# Nanobody mutants against a Moritella HPt domain-containing protein

Target, an HPt domain-containing protein from Moritella: MESTIINESVFSQLLVDVGEEMLPALVAVFNEETTERISDLQNLMVNIDNNKVAQSCHSIKSSAGTYGALIVQQHAEELEVMAKSNSTGEVQLKLPLLISSLQDAINALALRCD

Starting nanobody, numbered sequentially along the chain: EVQLVESGGGLVKPGGSLRLSCAASGFTFILFQMAWFRQAPGKEREFVSAINVKGGTYYADSVKGRFTISRDNAKNSLYLQMNSLRAEDTAVYYCARSPAPFGPADEEDYEYWGQGTLVTVSS

In silico complex, binder last:
Amino acid sequence: MESTIINESVFSQLLVDVGEEMLPALVAVFNEETTERISDLQNLMVNIDNNKVAQSCHSIKSSAGTYGALIVQQHAEELEVMAKSNSTGEVQLKLPLLISSLQDAINALALRCD
Amino acid sequence: EVQLVESGGGLVKPGGSLRLSCAASGFTFILFQMAWFRQAPGKEREFVSAINVKGGTYYADSVKGRFTISRDNAKNSLYLQMNSLRAEDTAVYYCARSPAPFGPADEEDYEYWGQGTLVTVSS
Repeated sequence: MESTIINESVFSQLLVDVGEEMLPALVAVFNEETTERISDLQNLMVNIDNNKVAQSCHSIKSSAGTYGALIVQQHAEELEVMAKSNSTGEVQLKLPLLISSLQDAINALALRCD
Repeated sequence: EVQLVESGGGLVKPGGSLRLSCAASGFTFILFQMAWFRQAPGKEREFVSAINVKGGTYYADSVKGRFTISRDNAKNSLYLQMNSLRAEDTAVYYCARSPAPFGPADEEDYEYWGQGTLVTVSS
């Protein structure tokens, strides 16, 4: 298994790009917004809205990749495809996997900035 | 609540200049890459310019050299200085908050948009 919760090469490049002083604030904002997004996704599991799932996944895919959360990015990409094809049963099954990976990413990023 | 409010649009002759503003509230402005998009009548919305959290700028080829994006983090404001305006620059211009702190992002990645400000370039 080559994947980690946070890809070190990507995260190190982010640090180079934004610097030691800005990185903790960016991580805090990402984690805060991702926490809200997790709550929104949990509500969507109650009554699936494929358009909202696809939109959320697309945004997650973009931001997660910036922070090196490549497992999140992969889950978001797969789920976006399922939602855009109206595969509601698969969306229902896979949404918890995305949520779990988001929580893992939040925790891993928080540890790196303490 | 994230809010983005554009202003500064209007009617201008070809070759003229306008400066657009976007007042941002409800988020920590300095930590976000910001962008301008535009939508001409009957066309799809297209990327115009972005400015990242470190002040780096990006421009569509069609506006490079004529438009300048800037930000004032103390005022939570984004600007677009538009010079040498052409008829094809006629569009509604939108301010948007990028999901990433730098780098180009597809229009679909943007979740937060202003209401737009109309720029008309006409003789």

Nothing was measured in a laboratory; all structures and effects on binding were computational predictions.

(1) The first change, L31F in CDR1, improved predicted binding, and the mutant became the incumbent, the design on which further changes were made. Leu31 had rested against target Ala25, Leu26 and Val29. Phe31 kept these contacts and also reached Val18 and Met22, so the larger ring probably covered this hydrophobic helical surface more fully. Elsewhere, binder Thr28 met target Val29, while binder Asp109 lost its hydrogen bond to target Ser62.

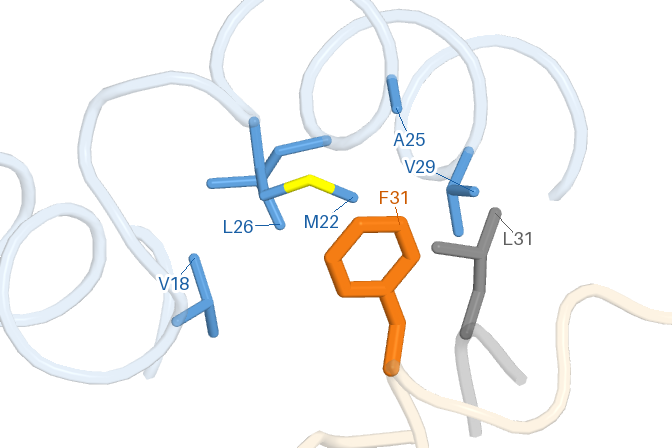
L31F, with the old side chain in gray, the new one in orange, and target Val18, Met22, Ala25, Leu26 and Val29 in blue. Only one of the repeated predictions is pictured each time, with dashes for its possible hydrogen bonds; the discussion ignores those that don't recur across predictions.

(2) The R97L mutant was predicted to bind far worse and was dropped. Arg97, in CDR3, had formed a salt bridge with target Glu33, despite lying near the like charge of target Arg37. With leucine, the nanobody could not be placed reliably on the target. A shorter, uncharged side chain cannot pair with glutamate, which plausibly explained the loss.

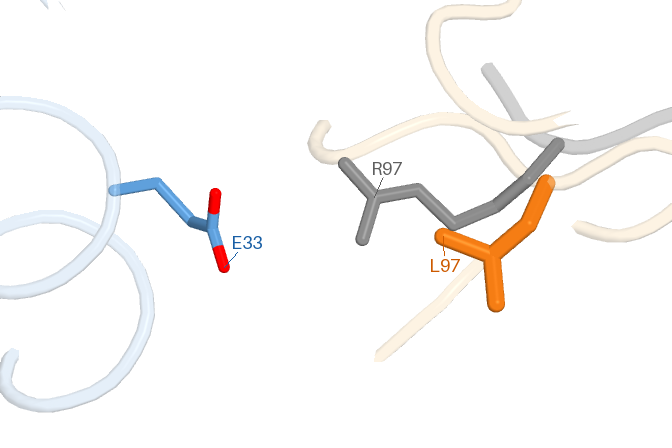
R97L beside target Glu33.

(3) Where F31W was made, predicted affinity fell steeply, and Phe31 was retained. The phenyl ring had spanned the target patch from Val18 to Val29, whereas tryptophan gave no dependable model of the complex. The bulkier indole may not have fitted, although there were no trustworthy new contacts to confirm this.

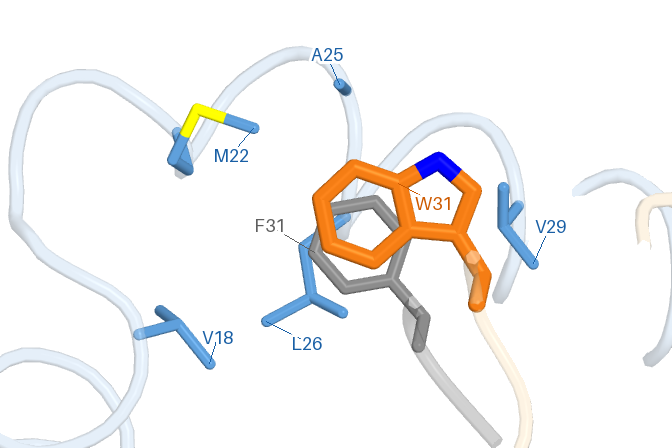
F31W with target Val18, Met22, Ala25, Leu26 and Val29.

(4) F31R was tested next, and computed affinity worsened greatly. Arg31 still lay against target Ala25, Leu26 and Val29 but gave up Val18 and Met22. Binder Lys54 moved onto those residues and lost its salt bridge with target Asp17. A charged guanidinium group was probably a poor match for the nonpolar patch, and the incumbent stood.

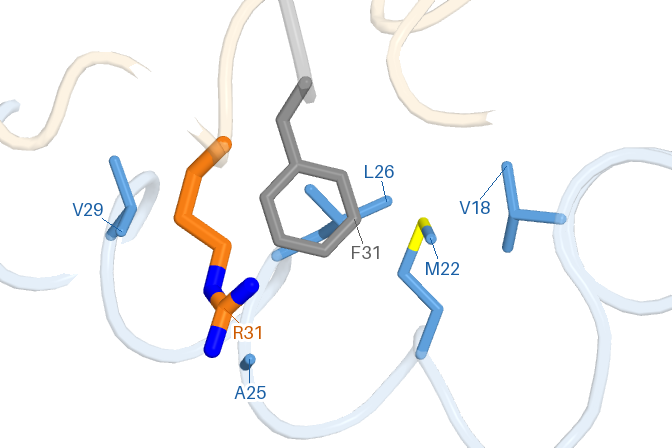
F31R with target Val18, Met22, Ala25, Leu26 and Val29.

(5) Given F102D and E111W, both in CDR3, the mutant was expected to fall far short of the incumbent. Phe102 had contacted target Leu14 and Asp17, and Glu111 had made a salt bridge with target Arg37 and a hydrogen bond to Ser59. No reliable binding arrangement emerged for the mutant. Asp102 could have repelled target Asp17, and Trp111 removed the charge that paired with Arg37, but the effects could not be separated.

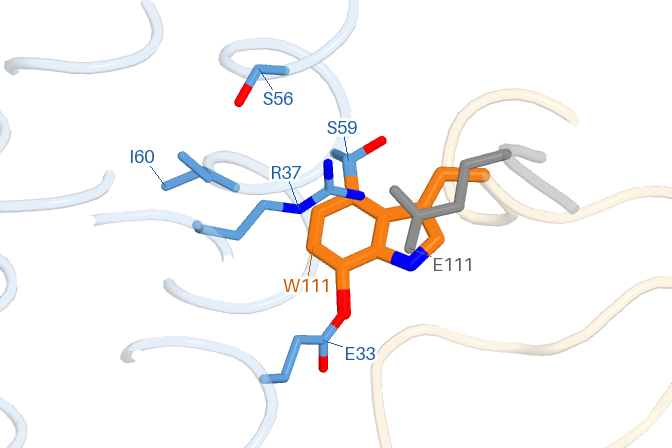
E111W with target Glu33, Arg37, Ser56, Ser59 and Ile60.

(6) The pairing of F31L with E108R made predicted binding much worse and was rejected. Leu31 lost the ring's contact with target Val18. Arg108 stayed against target His58, as Glu108 had, but replaced a salt bridge to target Lys84 with a nearby like charge. Leucine had already ranked below phenylalanine at position 31, and repulsion from Lys84 may have added to the cost.

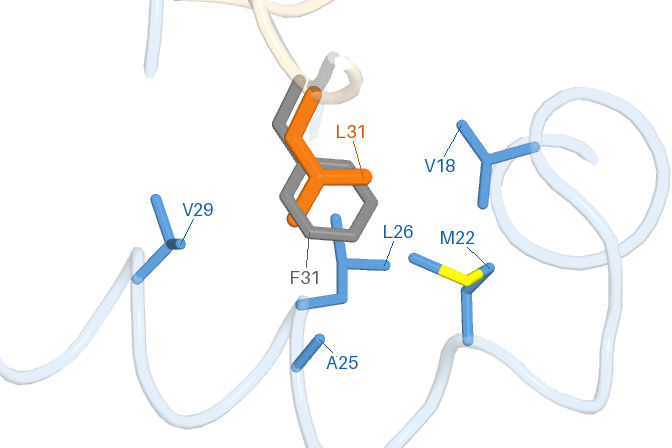
F31L with target Val18, Met22, Ala25, Leu26 and Val29.

(7) The F32K mutant was modelled as a far weaker binder and was discarded. Phe32, in CDR1, had lain against target Val29 and Glu33. Lys32 left Val29 and formed a salt bridge with Glu33, while the bridge from binder Arg97 to that glutamate disappeared, as did the one from binder Lys54 to target Asp17. The new ion pair thus appeared to displace an existing one while sacrificing nonpolar packing.

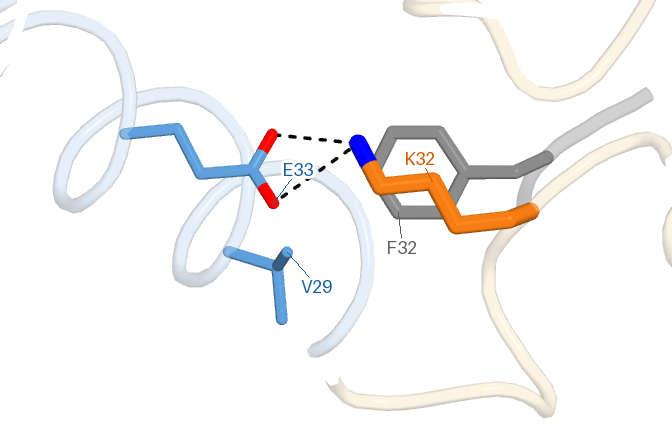
F32K beside target Val29 and Glu33.

(8) Where G56S and A105V were made together, predicted affinity climbed, and both were carried into a new incumbent. Neither position 56, in CDR2, nor position 105, in CDR3, touched the target consistently before or after. The only added contact was between binder Phe102 and target Thr66. An indirect effect on loop shape was possible, but the contacts did not show which change was responsible.

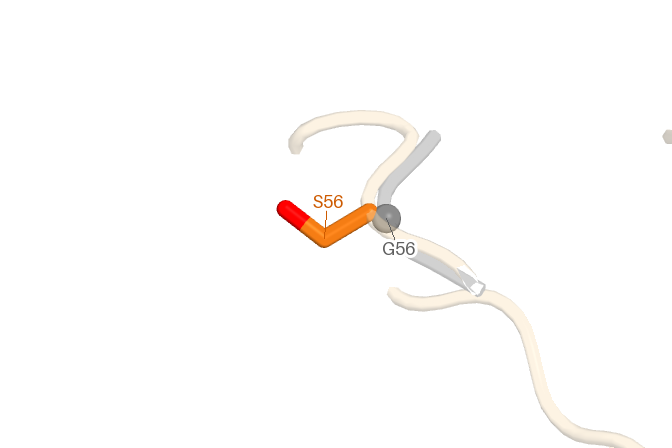
G56S, with no target residue near enough to be drawn.

(9) F31L was then combined with A100T, and computed affinity worsened sharply, so neither was kept. Leu31 no longer reached target Val18 or Met22. In CDR3, Ala100 had only grazed target Ser62, Ser63 and Thr66, whereas Thr100 pressed against Ser62. Reduced coverage of the hydrophobic patch agreed with the earlier leucine results, leaving the contribution of threonine uncertain.

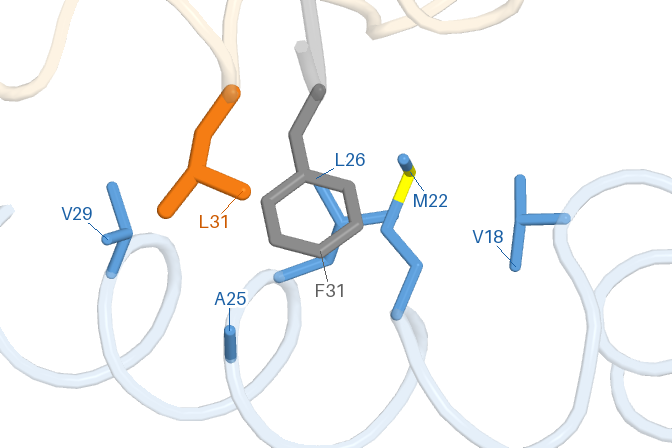
F31L with target Val18, Met22, Ala25, Leu26 and Val29.

(10) Given P99A and A100T, the mutant was expected to bind less well than the incumbent and was set aside. Ala99 preserved the proline's contact with target Ser59. Thr100 sat against target Ser62, Ser63 and Thr66, which alanine had merely brushed, but binder Phe102 lost contact with Thr66. A looser backbone without proline, or crowding by the branched threonine, could have outweighed the added packing.

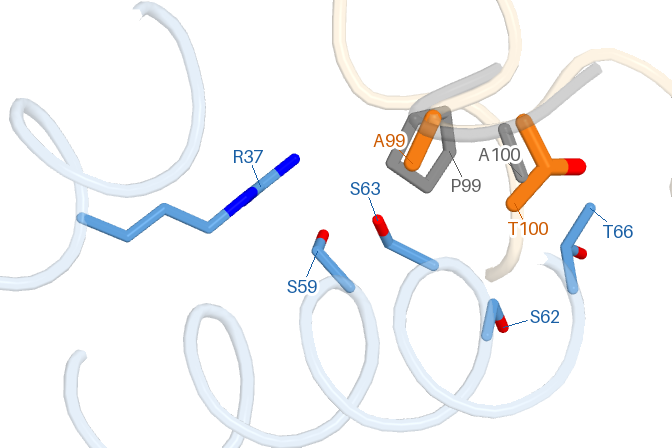
P99A and A100T with target Arg37, Ser59, Ser62, Ser63 and Thr66.

(11) Taken alone, P99L greatly weakened predicted binding and was not adopted. Pro99 had rested on target Ser59, while Leu99 lay instead against target Phe30, Glu33 and Ser63. Contacts also shifted in the other loops, with binder Phe31 leaving target Val18 and binder Thr28 leaving target Val29. The longer side chain, or the loss of proline's rigidity, may have changed how the whole nanobody was seated.

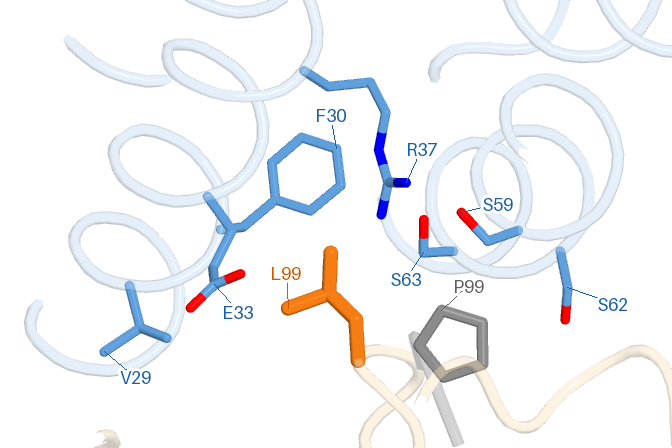
P99L with target Val29, Phe30, Glu33, Arg37, Ser59, Ser62 and Ser63.

(12) The R97F mutant bound far worse in the prediction and was dropped. Phenylalanine removed both the salt bridge to target Glu33 and the like charge near target Arg37, and the resulting complex was too uncertain to interpret. Together with R97L, this suggested that pairing with Glu33 mattered more than any repulsion, and that hydrophobic bulk was no substitute.

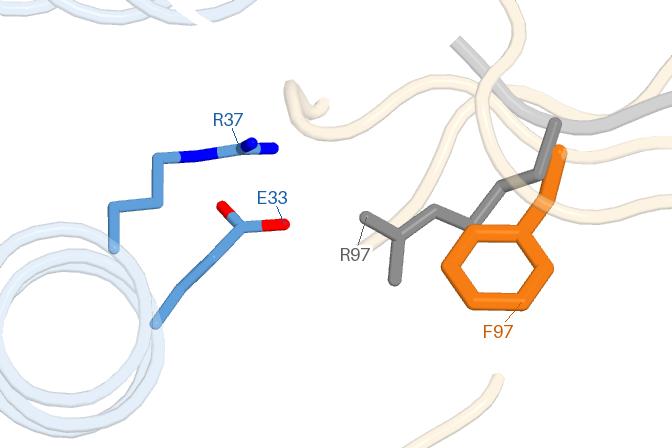
R97F beside target Glu33 and Arg37.

(13) Where F31Y and P99L were combined, modelled affinity fell far below that of the incumbent. Tyr31 held most of the phenylalanine's contacts but missed target Val18. Leu99 again left target Ser59, this time for Val29, Phe30 and Glu33 of the target. Because P99L had been very costly alone, the result said little about the tyrosine hydroxyl.

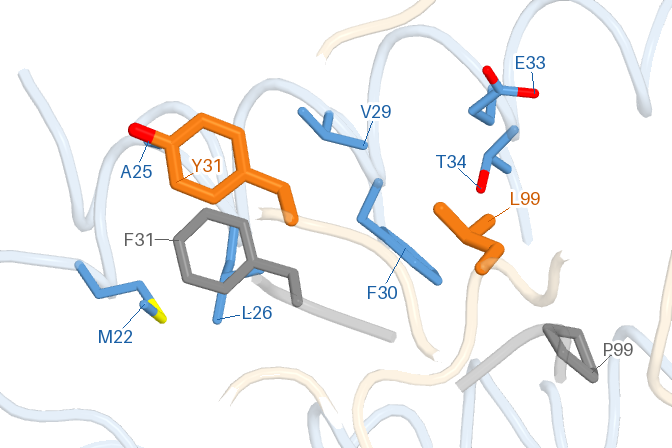
F31Y and P99L with target Met22, Ala25, Leu26, Val29, Phe30, Glu33 and Thr34.

(14) F32I followed, and predicted affinity worsened severely, so Phe32 stayed. The ring had covered target Val29 and Glu33, but the isoleucine mutant had no well-defined position on the target. Since lysine had also fared badly, the site seemed to favor a flat aromatic side chain, with hydrophobicity alone being insufficient.

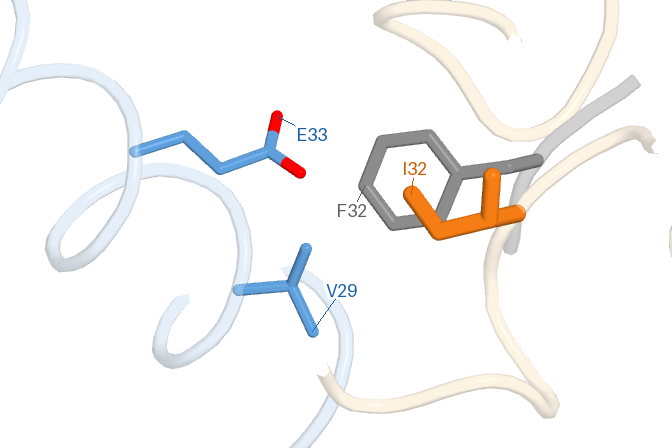
F32I beside target Val29 and Glu33.

(15) Given D109S, the mutant was expected to roughly equal the incumbent, which was retained. Asp109, in CDR3, had formed a hydrogen bond with target His58, and the shorter serine made only glancing contact there. Neither that bond nor the negative charge appeared to contribute much, perhaps because water could satisfy the histidine similarly well.

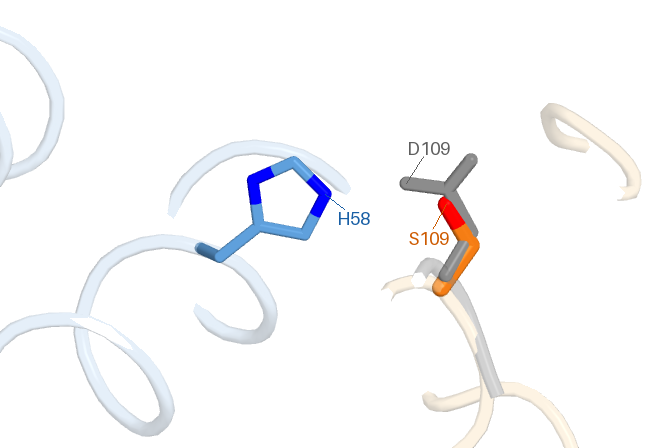
D109S beside target His58.

(16) The pairing of S98A with A100T lowered predicted binding by a wide margin and was rejected. Position 98 made no lasting target contact as either residue. Thr100 again sat closer than alanine to target Ser62, Ser63 and Thr66, while binder Pro101 lost target Leu14 and binder Phe102 lost Thr66. Threonine may have displaced its neighbors, or the Ser98 hydroxyl may have supported the loop internally; neither change was isolated.

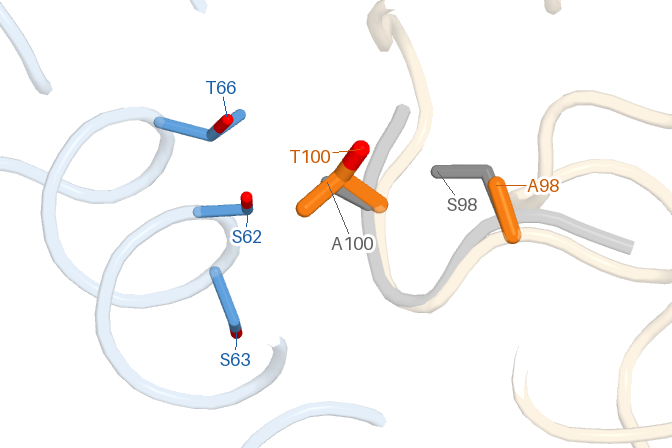
S98A and A100T with target Ser62, Ser63 and Thr66.

(17) The T28G mutant showed no clear gain or loss in predicted binding, and the incumbent kept Thr28. This CDR1 threonine had leaned on target Val29, which glycine scarcely reached. The contact was apparently dispensable, possibly because binder Phe31 and Phe32 already covered the same valine.

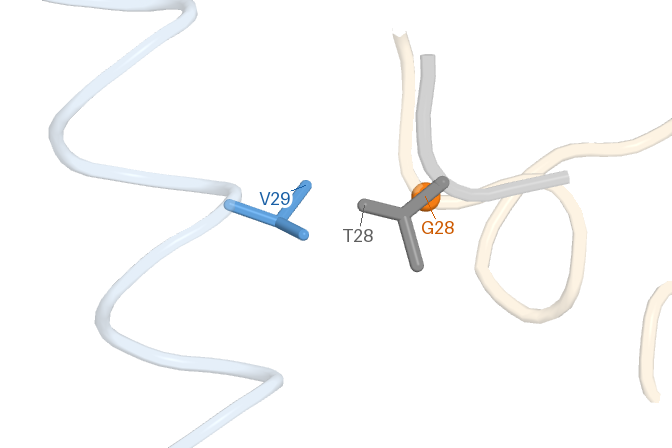
T28G beside target Val29.

(18) Where Y110F was made, predicted affinity rose, and the mutant became the incumbent. Neither tyrosine nor phenylalanine at this CDR3 position had a persistent contact with the target. Elsewhere, binder Ala100 settled against target Ser62, and binder Phe102 left target Leu14. Removing the hydroxyl may have adjusted the loop, but the contacts did not clearly explain the gain.

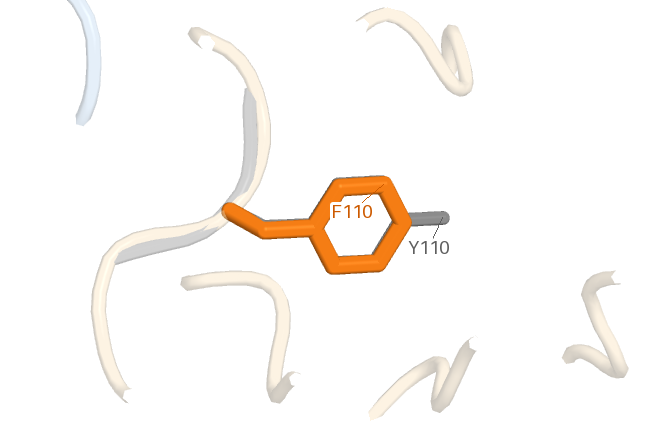
Y110F, with no target residue near enough to be drawn.

(19) F32S and E108Y were tested together, and computed affinity worsened greatly, leaving the incumbent in place. Phe32 had contacted target Val29 and Glu33, and Glu108 had lain against target His58. The mutant yielded no trustworthy complex. Loss of the Phe32 ring was a likely cause, in view of the lysine and isoleucine results, although an effect of Tyr108 could not be excluded.

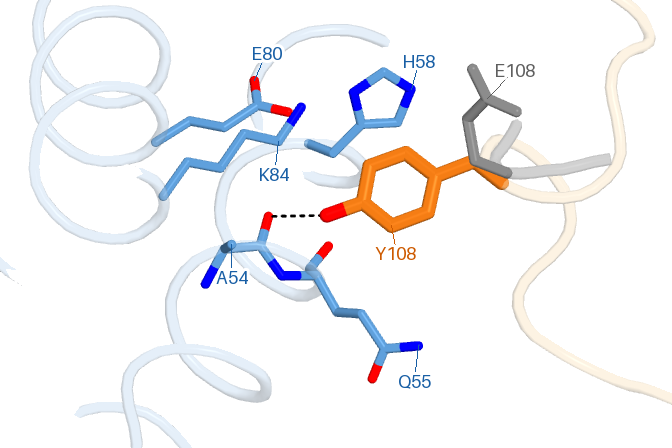
E108Y with target Ala54, Gln55, His58, Glu80 and Lys84.

The best design overall was mutant 18, which carried L31F, G56S, A105V and Y110F. It was predicted to bind far better than the starting nanobody, and its interface was modelled with confidence.

Final sequence: EVQLVESGGGLVKPGGSLRLSCAASGFTFIFFQMAWFRQAPGKEREFVSAINVKGSTYYADSVKGRFTISRDNAKNSLYLQMNSLRAEDTAVYYCARSPAPFGPVDEEDFEYWGQGTLVTVSS

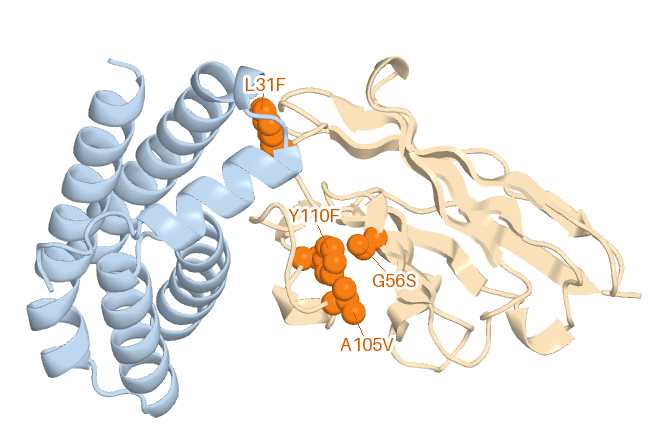
The final complex, with the target in pale blue, the nanobody in pale orange, and the side chains that differ from the start as orange spheres.

Against this target, the predictions favored a binder with phenylalanines at CDR1 positions 31 and 32. Phe31 covered the hydrophobic patch of target Val18, Met22, Ala25, Leu26 and Val29, where the smaller leucine, the larger tryptophan and the charged arginine all ranked lower. Phe32 extended the packing over target Val29 and Glu33, and neither lysine nor isoleucine could replace it.

In CDR3, the predictions favored a positive Arg97 opposite target Glu33, a compact Pro99 against target Ser59, and probably a small residue at position 100 beside target Ser62. The best design also paired binder Glu111 with target Arg37 and binder Lys54, in CDR2, with target Asp17. Binder Pro101 and Phe102 rested on target Thr66, and binder Glu108 on target His58, although none of these further interactions was tested by a single change. Binder Thr28 and Asp109 tolerated smaller residues, while Phe110 and the combination of Ser56 with Val105 were favored without steady target contact.

The changes to avoid, on these predictions, were hydrophobic replacements for Arg97, departures from phenylalanine at positions 31 and 32, and leucine at position 99. Threonine at position 100 was also suspect, though it was only tried alongside other changes. Added contacts alone were a poor guide, since Leu99 and Thr100 could touch more of the target in mutants whose predicted binding was weaker.